The nanobody covered a patch of loop, strand and helix on the archaeal UPF0292 protein LFW831_02820, where glycines and prolines left much of the backbone exposed. Nothing was measured in a laboratory: the structures were predicted, and every effect was judged from the computed interface.

Target sequence: MQDNRNNARQKGTYDVEALEELISALLEASGRGAVIIVEGRRDQESLRALGIPGPVITASHKPALALAEDLARAHREIIVLTDWDEKGEEMALQIEKHLRCSGSRGDVEIRSRLKRLVKKDIKDVESLSQYVGRMRELYGT

Starting nanobody: QVQLQESGGGLVQPGGSLRLSCAASGSTSDIDLMGWYRQPPGKQREWVATIWINGNAKYADSVKGRFAISRDNAKNTVYLQMNDLKPEDTAVYYCNAQQEDVVSWGQGTQVTVSS

Predicted structure:
Amino acid sequence: MQDNRNNARQKGTYDVEALEELISALLEASGRGAVIIVEGRRDQESLRALGIPGPVITASHKPALALAEDLARAHREIIVLTDWDEKGEEMALQIEKHLRCSGSRGDVEIRSRLKRLVKKDIKDVESLSQYVGRMRELYGT
Amino acid sequence: QVQLQESGGGLVQPGGSLRLSCAASGSTSDIDLMGWYRQPPGKQREWVATIWINGNAKYADSVKGRFAISRDNAKNTVYLQMNDLKPEDTAVYYCNAQQEDVVSWGQGTQVTVSS
């Protein structure tokens, strides 16, 4: 149906605009020197493909408490961007909790907003750059 | 871990050039990326340029075509060649480096572009 196609295209365009806003927020924060925390190296590669210019470190090599203490000591702005599966959600909660206990804060809002946009289609940050590319191709202007 | 020291800042007239250096010392193997940031007076710190270990480089739009980042792996040093300088380039310039999951920052060097 022509009406259904127009509605689906308009929703896809809105989703791409929301997605671009969140990618831009990541770029702006990284441009201020924010450190972004991901689960692994392929997540780092995904963020590099999206143009993230600053530090991206992994959560996988030490306990969340030790990681949070090091981050709180060394960095003013911290973004937690673990995967959207159950393990990644638990990681995000643990890191953010320990950052608070260390007198710091981790931004989990970008992660939460991305989850709401992409969770039906992808579960991990590794897939984010390809997903964004597909959405841009299908619905971008 | 590395310690980073910037140098090469100073006072320069509009249209002029400066070359900033950032020397890494200590355990300098496997530095994945090095970057330059700047903090203009009264503003937030902003990204300028990044260079990765493979030699790829990226630049903020405001400096593309005027600035060039490079690295000398033998000296563990990153450079920022700044050409056609403008008053809005006035800032404290900081370098950083990421080595695995450790991020280090330099102390900064002042660049002032004024007639």

Numbering is sequential along each chain and follows no antibody scheme. The binder's framework residues Tyr37, Gln44, Arg45, Trp47 and Trp105 gathered around target Gly31, Arg32 and Gly33. Of its variable loops, CDR2 met target Arg48 and Pro53, while CDR3 ran along target Pro55 to Thr58. Each candidate was made from, and compared with, the best design so far, called the incumbent. All mutations were in the binder.

## Candidate 1: Leu33Ala, Asp101Val

Leu33 in CDR1 grazed target Arg48 and Gly54. Asp101 in CDR3 lay against target Ile57 and Thr58, hydrogen bonding to the latter's backbone and side chain. Predicted binding was greatly reduced. No reliable pose emerged, so contacts could not show which mutation was responsible.

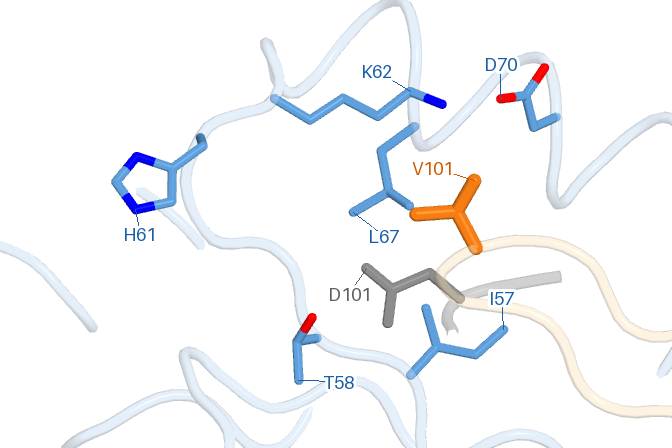
Asp101Val near target Ile57 and Thr58, with the old side chain gray, the new one orange and target residues blue. Only one of the repeated predictions is pictured each time, with dashes for its possible hydrogen bonds; the text goes by what most predictions agree on, which may be fewer bonds.

## Candidate 2: Asn96Ile, Asp101Leu

Asn96 in CDR3 brushed target Pro55, and Asp101 bonded to target Thr58. The pair underperformed badly in silico, with no dependable placement on the target. Both mutations traded polar groups for hydrocarbon, but their effects could not be separated.

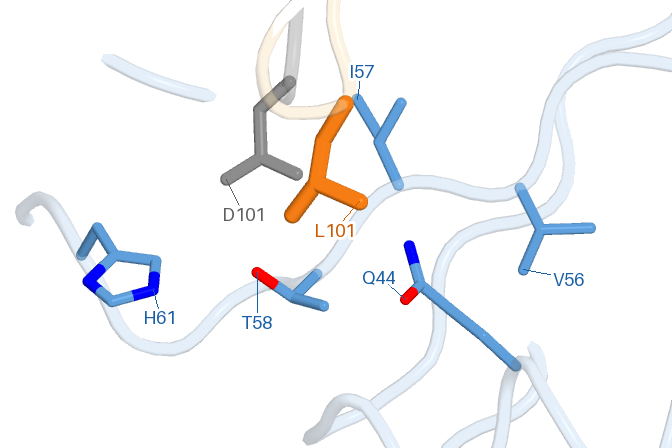
Asp101Leu laid onto the earlier pose, near target Val56, Ile57 and Thr58.

## Candidate 3: Glu100Asp, Val103Arg

In CDR3, Glu100 had no lasting target contact, whereas Val103 rested on target Pro55 and His75. The combination was predicted to be severely damaging, and the pose was uncertain. A long, charged arginine may have suited valine's small contact poorly, though it was not tested alone.

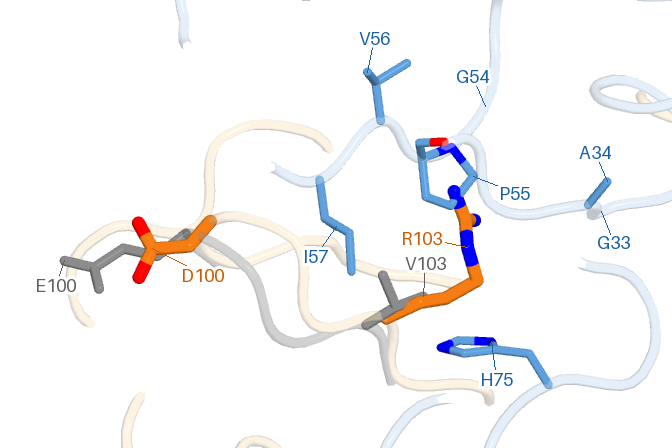
Val103Arg and Glu100Asp laid onto the earlier pose, near target Pro55, Ile57 and His75.

## Candidate 4: Thr50Ile, Asp101Glu, Val103Ile

Thr50 in CDR2 hydrogen bonded to the backbone of target Pro53, Asp101 held target Thr58, and Val103 touched target Pro55 and His75. Predicted binding was sharply reduced, leaving no trustworthy pose. Losing the threonine hydroxyl or crowding the interface with larger side chains could have contributed.

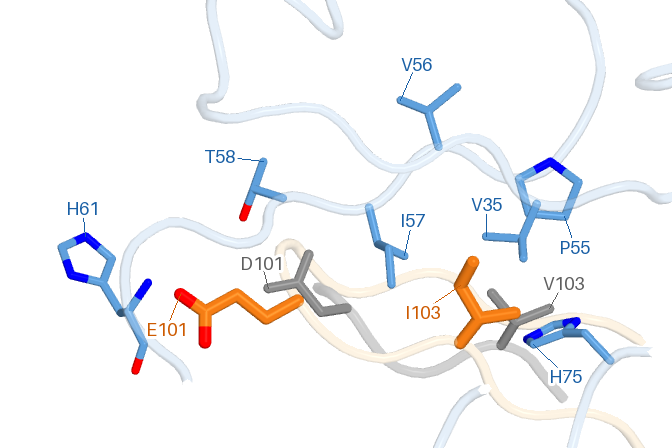
Asp101Glu and Val103Ile with target Pro55, Ile57, Thr58 and His75.

## Candidate 5: Lys58Arg, Asp101Thr

Lys58 in CDR2 just reached target Gly51, while Asp101 sat on target Ile57 and Thr58. This candidate underperformed by a wide margin in silico. In an altered pose, Arg58 formed a salt bridge with target Glu45, and Thr101 touched target Ile57 and made a backbone hydrogen bond to target Arg76. These contacts apparently did not compensate for the original arrangement.

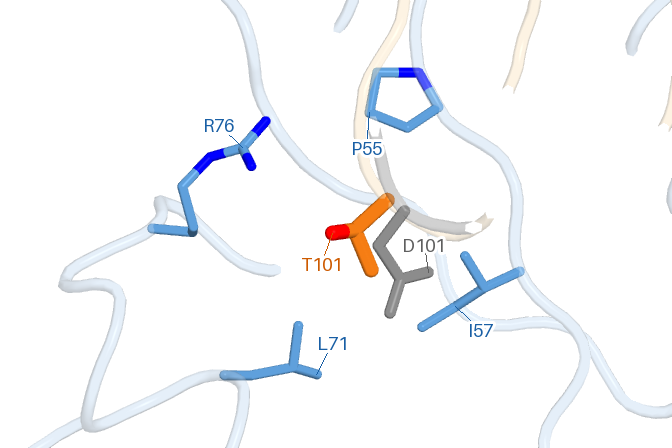
Asp101Thr near target Ile57 and Arg76, with the old binder laid onto the new pose.

## Candidate 6: Met34Val, Ser104Gly

Neither Met34 in CDR1 nor Ser104 in CDR3 touched the target consistently. Predicted binding was improved, and both mutations entered the incumbent. The new residues also lacked steady contacts, but binder Val103 gained one with target Val35. One or both mutations may have helped CDR3 settle against the surface.

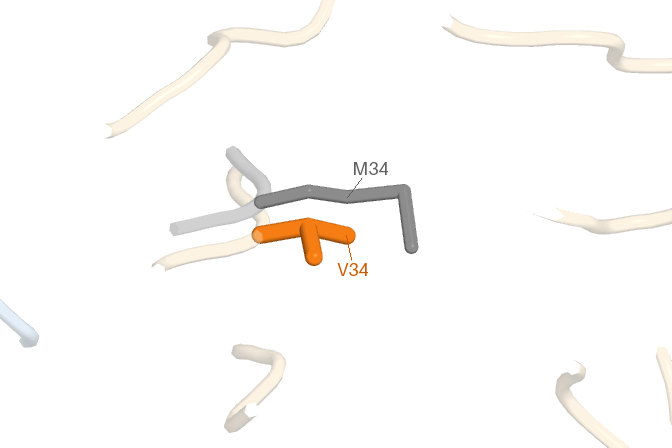
Met34Val, with no target residue close enough to draw.

## Candidate 7: Asp32Lys, Thr50Leu

Asp32 in CDR1 had no regular partner, and Thr50 bonded to the backbone of target Pro53. Together the mutations were predicted to be damaging. The binder shifted, placing Leu50 against target Leu27. Leucine's side chain cannot hydrogen bond, which may have loosened CDR2, although the charge reversal at binder position 32 could also have mattered.

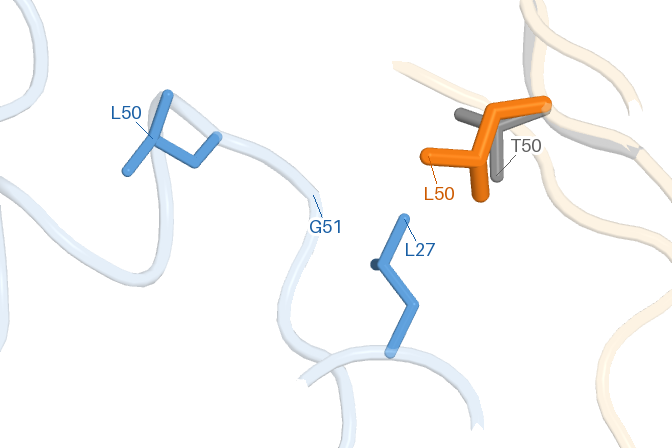
Thr50Leu near target Leu27, Leu50 and Gly51, with the old binder laid onto the new pose.

## Candidate 8: Asp32Glu, Glu100Gly, Asp101Ile

Asp32 made no steady contact, Glu100 now skimmed target Ile57, and Asp101 retained its bonds to target Thr58. The candidate outperformed the incumbent in silico and replaced it. Ile101 nestled against target Ile57, Lys62 and Leu67, while Glu32 grazed target Gln44 and Gly100 grazed target Ile57.

Hydrophobic packing plausibly made up for the lost hydrogen bonds, though no single mutation could be credited. Aspartate was evidently dispensable here, so earlier losses involving this position may have reflected the particular replacement or its companions.

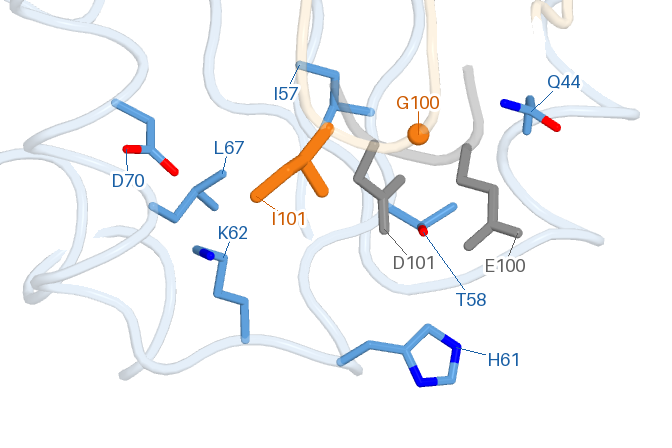
Asp101Ile and Glu100Gly with target Ile57, Lys62 and Leu67.

## Candidate 9: Gln98Ser, Ile101Val

Gln98 in CDR3 lay on target Pro55 and hydrogen bonded to the backbone of target Val56. Ile101 contacted target Ile57, Lys62 and Leu67. Shortening both greatly reduced predicted binding. In a changed pose, Ser98 brushed target Arg48, while Val101 met target Glu45 and made a backbone hydrogen bond to target Arg48. Serine was perhaps too short to preserve glutamine's bond, but its effect was not isolated.

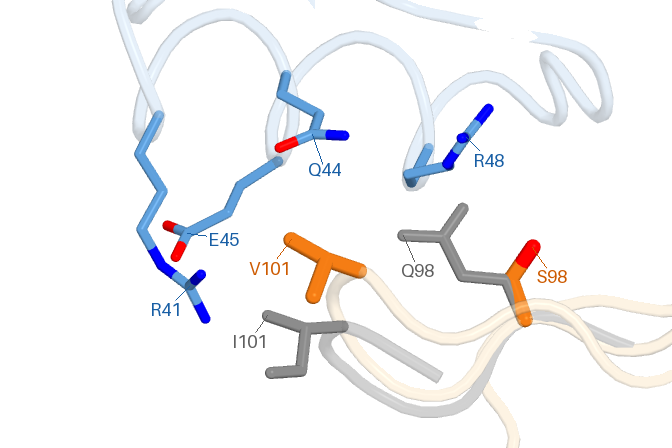
Ile101Val and Gln98Ser near target Glu45 and Arg48, with the old binder laid onto the new pose.

## Candidate 10: Gln99Glu

Gln99 in CDR3 had no persistent target contact. Predicted binding was essentially unchanged, and the incumbent stayed. Glu99 found no partner either, probably explaining why the added charge mattered little.

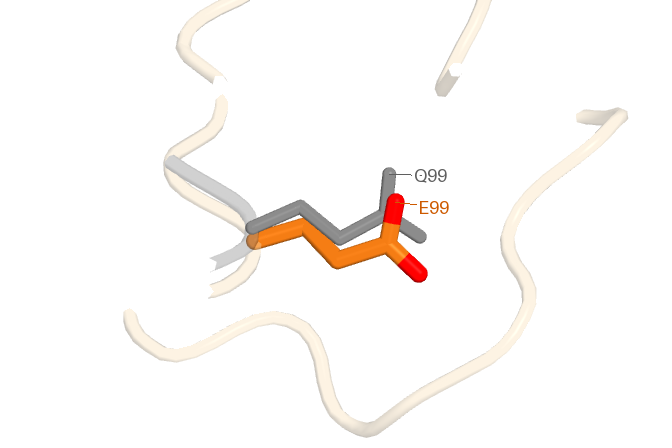
Gln99Glu, with no target residue near enough to show.

## Candidate 11: Gln98Met, Ile101Tyr, Val103Trp

Gln98 engaged target Pro55 and Val56, Ile101 met target Ile57, Lys62 and Leu67, and Val103 leaned on target Pro55. The trio was predicted to be highly damaging and gave no credible pose. Two bulky rings may have crowded the surface, while methionine lacked glutamine's hydrogen bonding amide.

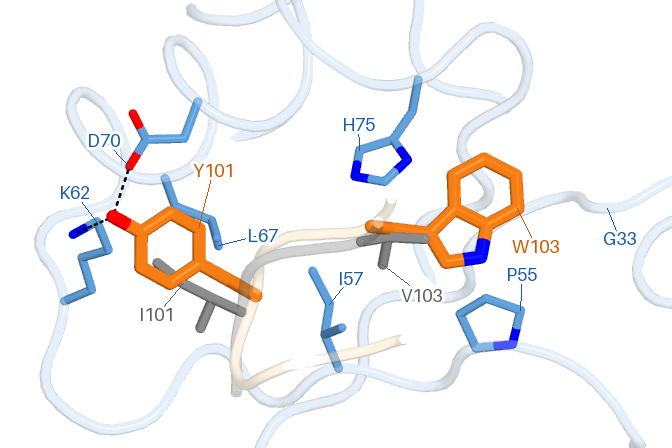
Ile101Tyr and Val103Trp with target Pro55, Ile57, Leu67 and His75.

## Candidate 12: Trp52Phe

Trp52 in CDR2 pressed against target Arg48 and Pro53. This single mutation improved predicted binding and was carried forward. Phe52 kept only the contact with target Arg48. Aromatic rings pair well with arginine's flat, charged end, and the smaller ring may have fitted more comfortably, but the contacts alone did not explain the gain.

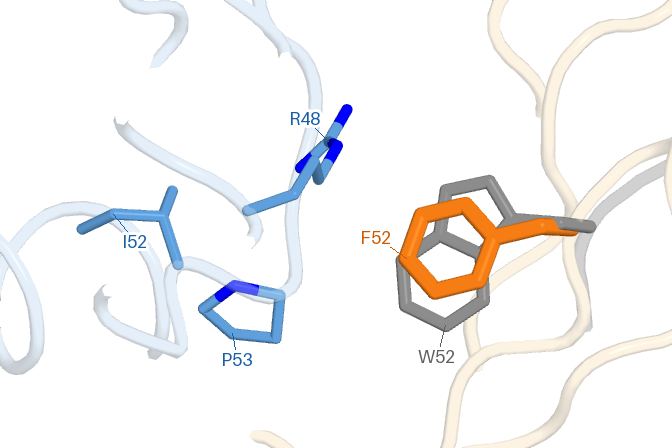
Trp52Phe with target Arg48, Ile52 and Pro53.

## Candidate 13: Leu33Ser

Leu33 lightly touched target Arg48, Gly54 and Pro55. In silico, the mutant underperformed the incumbent. The pose changed, and Ser33 retained only a glancing contact with target Arg48. Despite its faint contacts, leucine's hydrophobic bulk probably helped seat the binder, which would also fit the loss in the candidate carrying Leu33Ala.

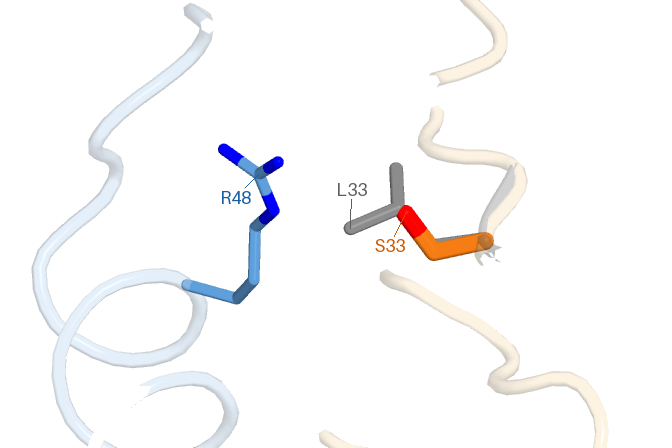
Leu33Ser near target Arg48, with the old binder laid onto the new pose.

## Candidate 14: Ile101Val

Ile101 now sat among target Ile57, Lys62, Leu67 and Asp70. Valine was predicted to be tolerated, with little change, and the incumbent kept isoleucine. Val101 still reached target Ile57 and Leu67, suggesting that this hydrophobic pair sufficed. In hindsight, Leu33Ala and Gln98Ser became likelier causes of the losses in candidates 1 and 9, although those backgrounds differed.

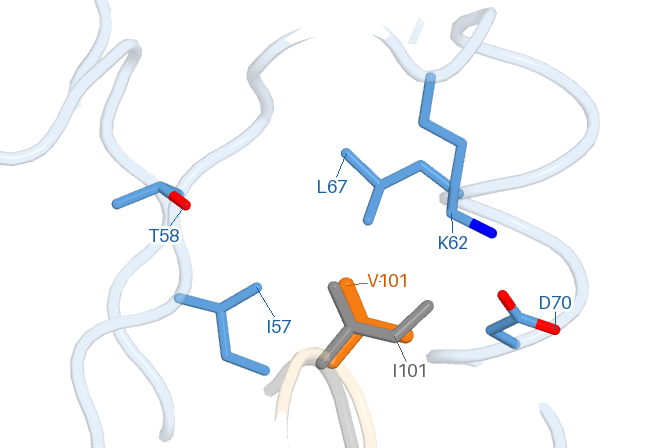
Ile101Val with target Ile57, Lys62, Leu67 and Asp70.

## Candidate 15: Ile31Met, Phe52Tyr, Gly104Ser

Ile31 in CDR1 and Gly104 lacked stable contacts, while Phe52 rested on target Arg48. Predicted binding was about the same, so none of the mutations was kept. Tyr52 preserved that contact and added a hydrogen bond to the backbone of target Pro53. Met31 and Ser104 found no steady partners, and binder Leu33 settled onto target Gly54. Why the extra contacts brought no gain was unclear.

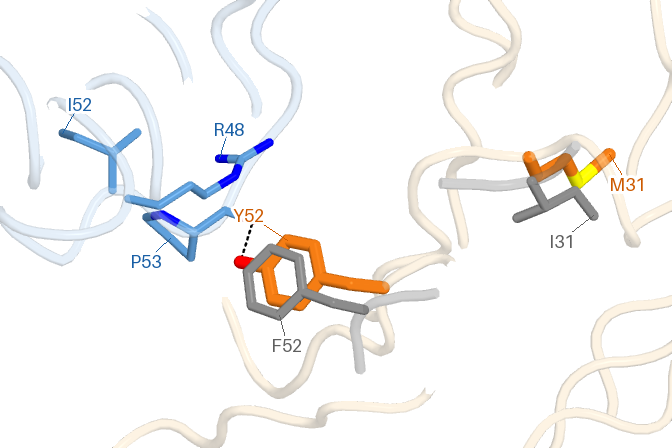
Phe52Tyr and Ile31Met with target Arg48, Ile52 and Pro53.

## What the predictions favored

Candidate 12 was the best overall, carrying Asp32Glu, Met34Val, Trp52Phe, Glu100Gly, Asp101Ile and Ser104Gly. It far outperformed the starting design in silico. Its confidently predicted interface also included a salt bridge from binder Glu32 to target Arg41 and a hydrogen bond from binder Lys58 to the backbone of target Arg48.

Final nanobody: QVQLQESGGGLVQPGGSLRLSCAASGSTSDIELVGWYRQPPGKQREWVATIFINGNAKYADSVKGRFAISRDNAKNTVYLQMNDLKPEDTAVYYCNAQQGIVVGWGQGTQVTVSS

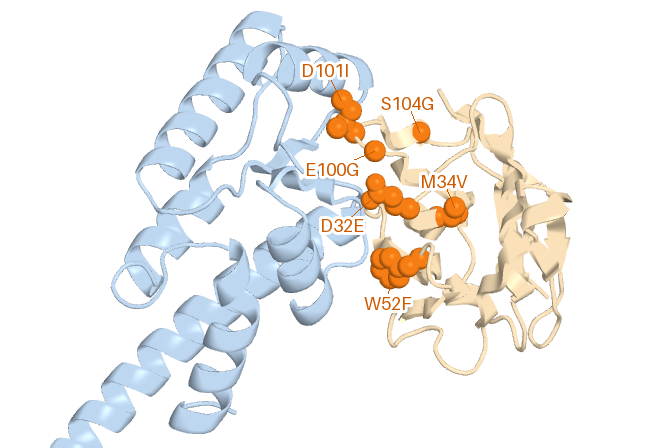
The whole final complex, with the target pale blue, the binder pale orange and side chains that differ from the start as orange spheres.

The predictions favored a binder that combined hydrogen bonds to exposed backbone with moderately sized hydrophobic side chains. Binder Thr50 and Gln98 supplied such bonds to target Pro53 and Val56. The framework contacts around target Gly31 to Gly33 persisted but were never tested by mutation.

For packing, the preferred binder had isoleucine or valine at 101 against target Ile57 and Leu67, a compact Val103 on target Pro55, and leucine at 33. Phenylalanine at 52 suited target Arg48, with tyrosine tolerated in combination.

The predictions argued against shrinking binder Leu33. Less certainly, because these mutations came in groups, they also disfavored replacing binder Thr50 with a hydrophobic residue, giving up Gln98, or placing a bulky ring at 101 or a large side chain at 103.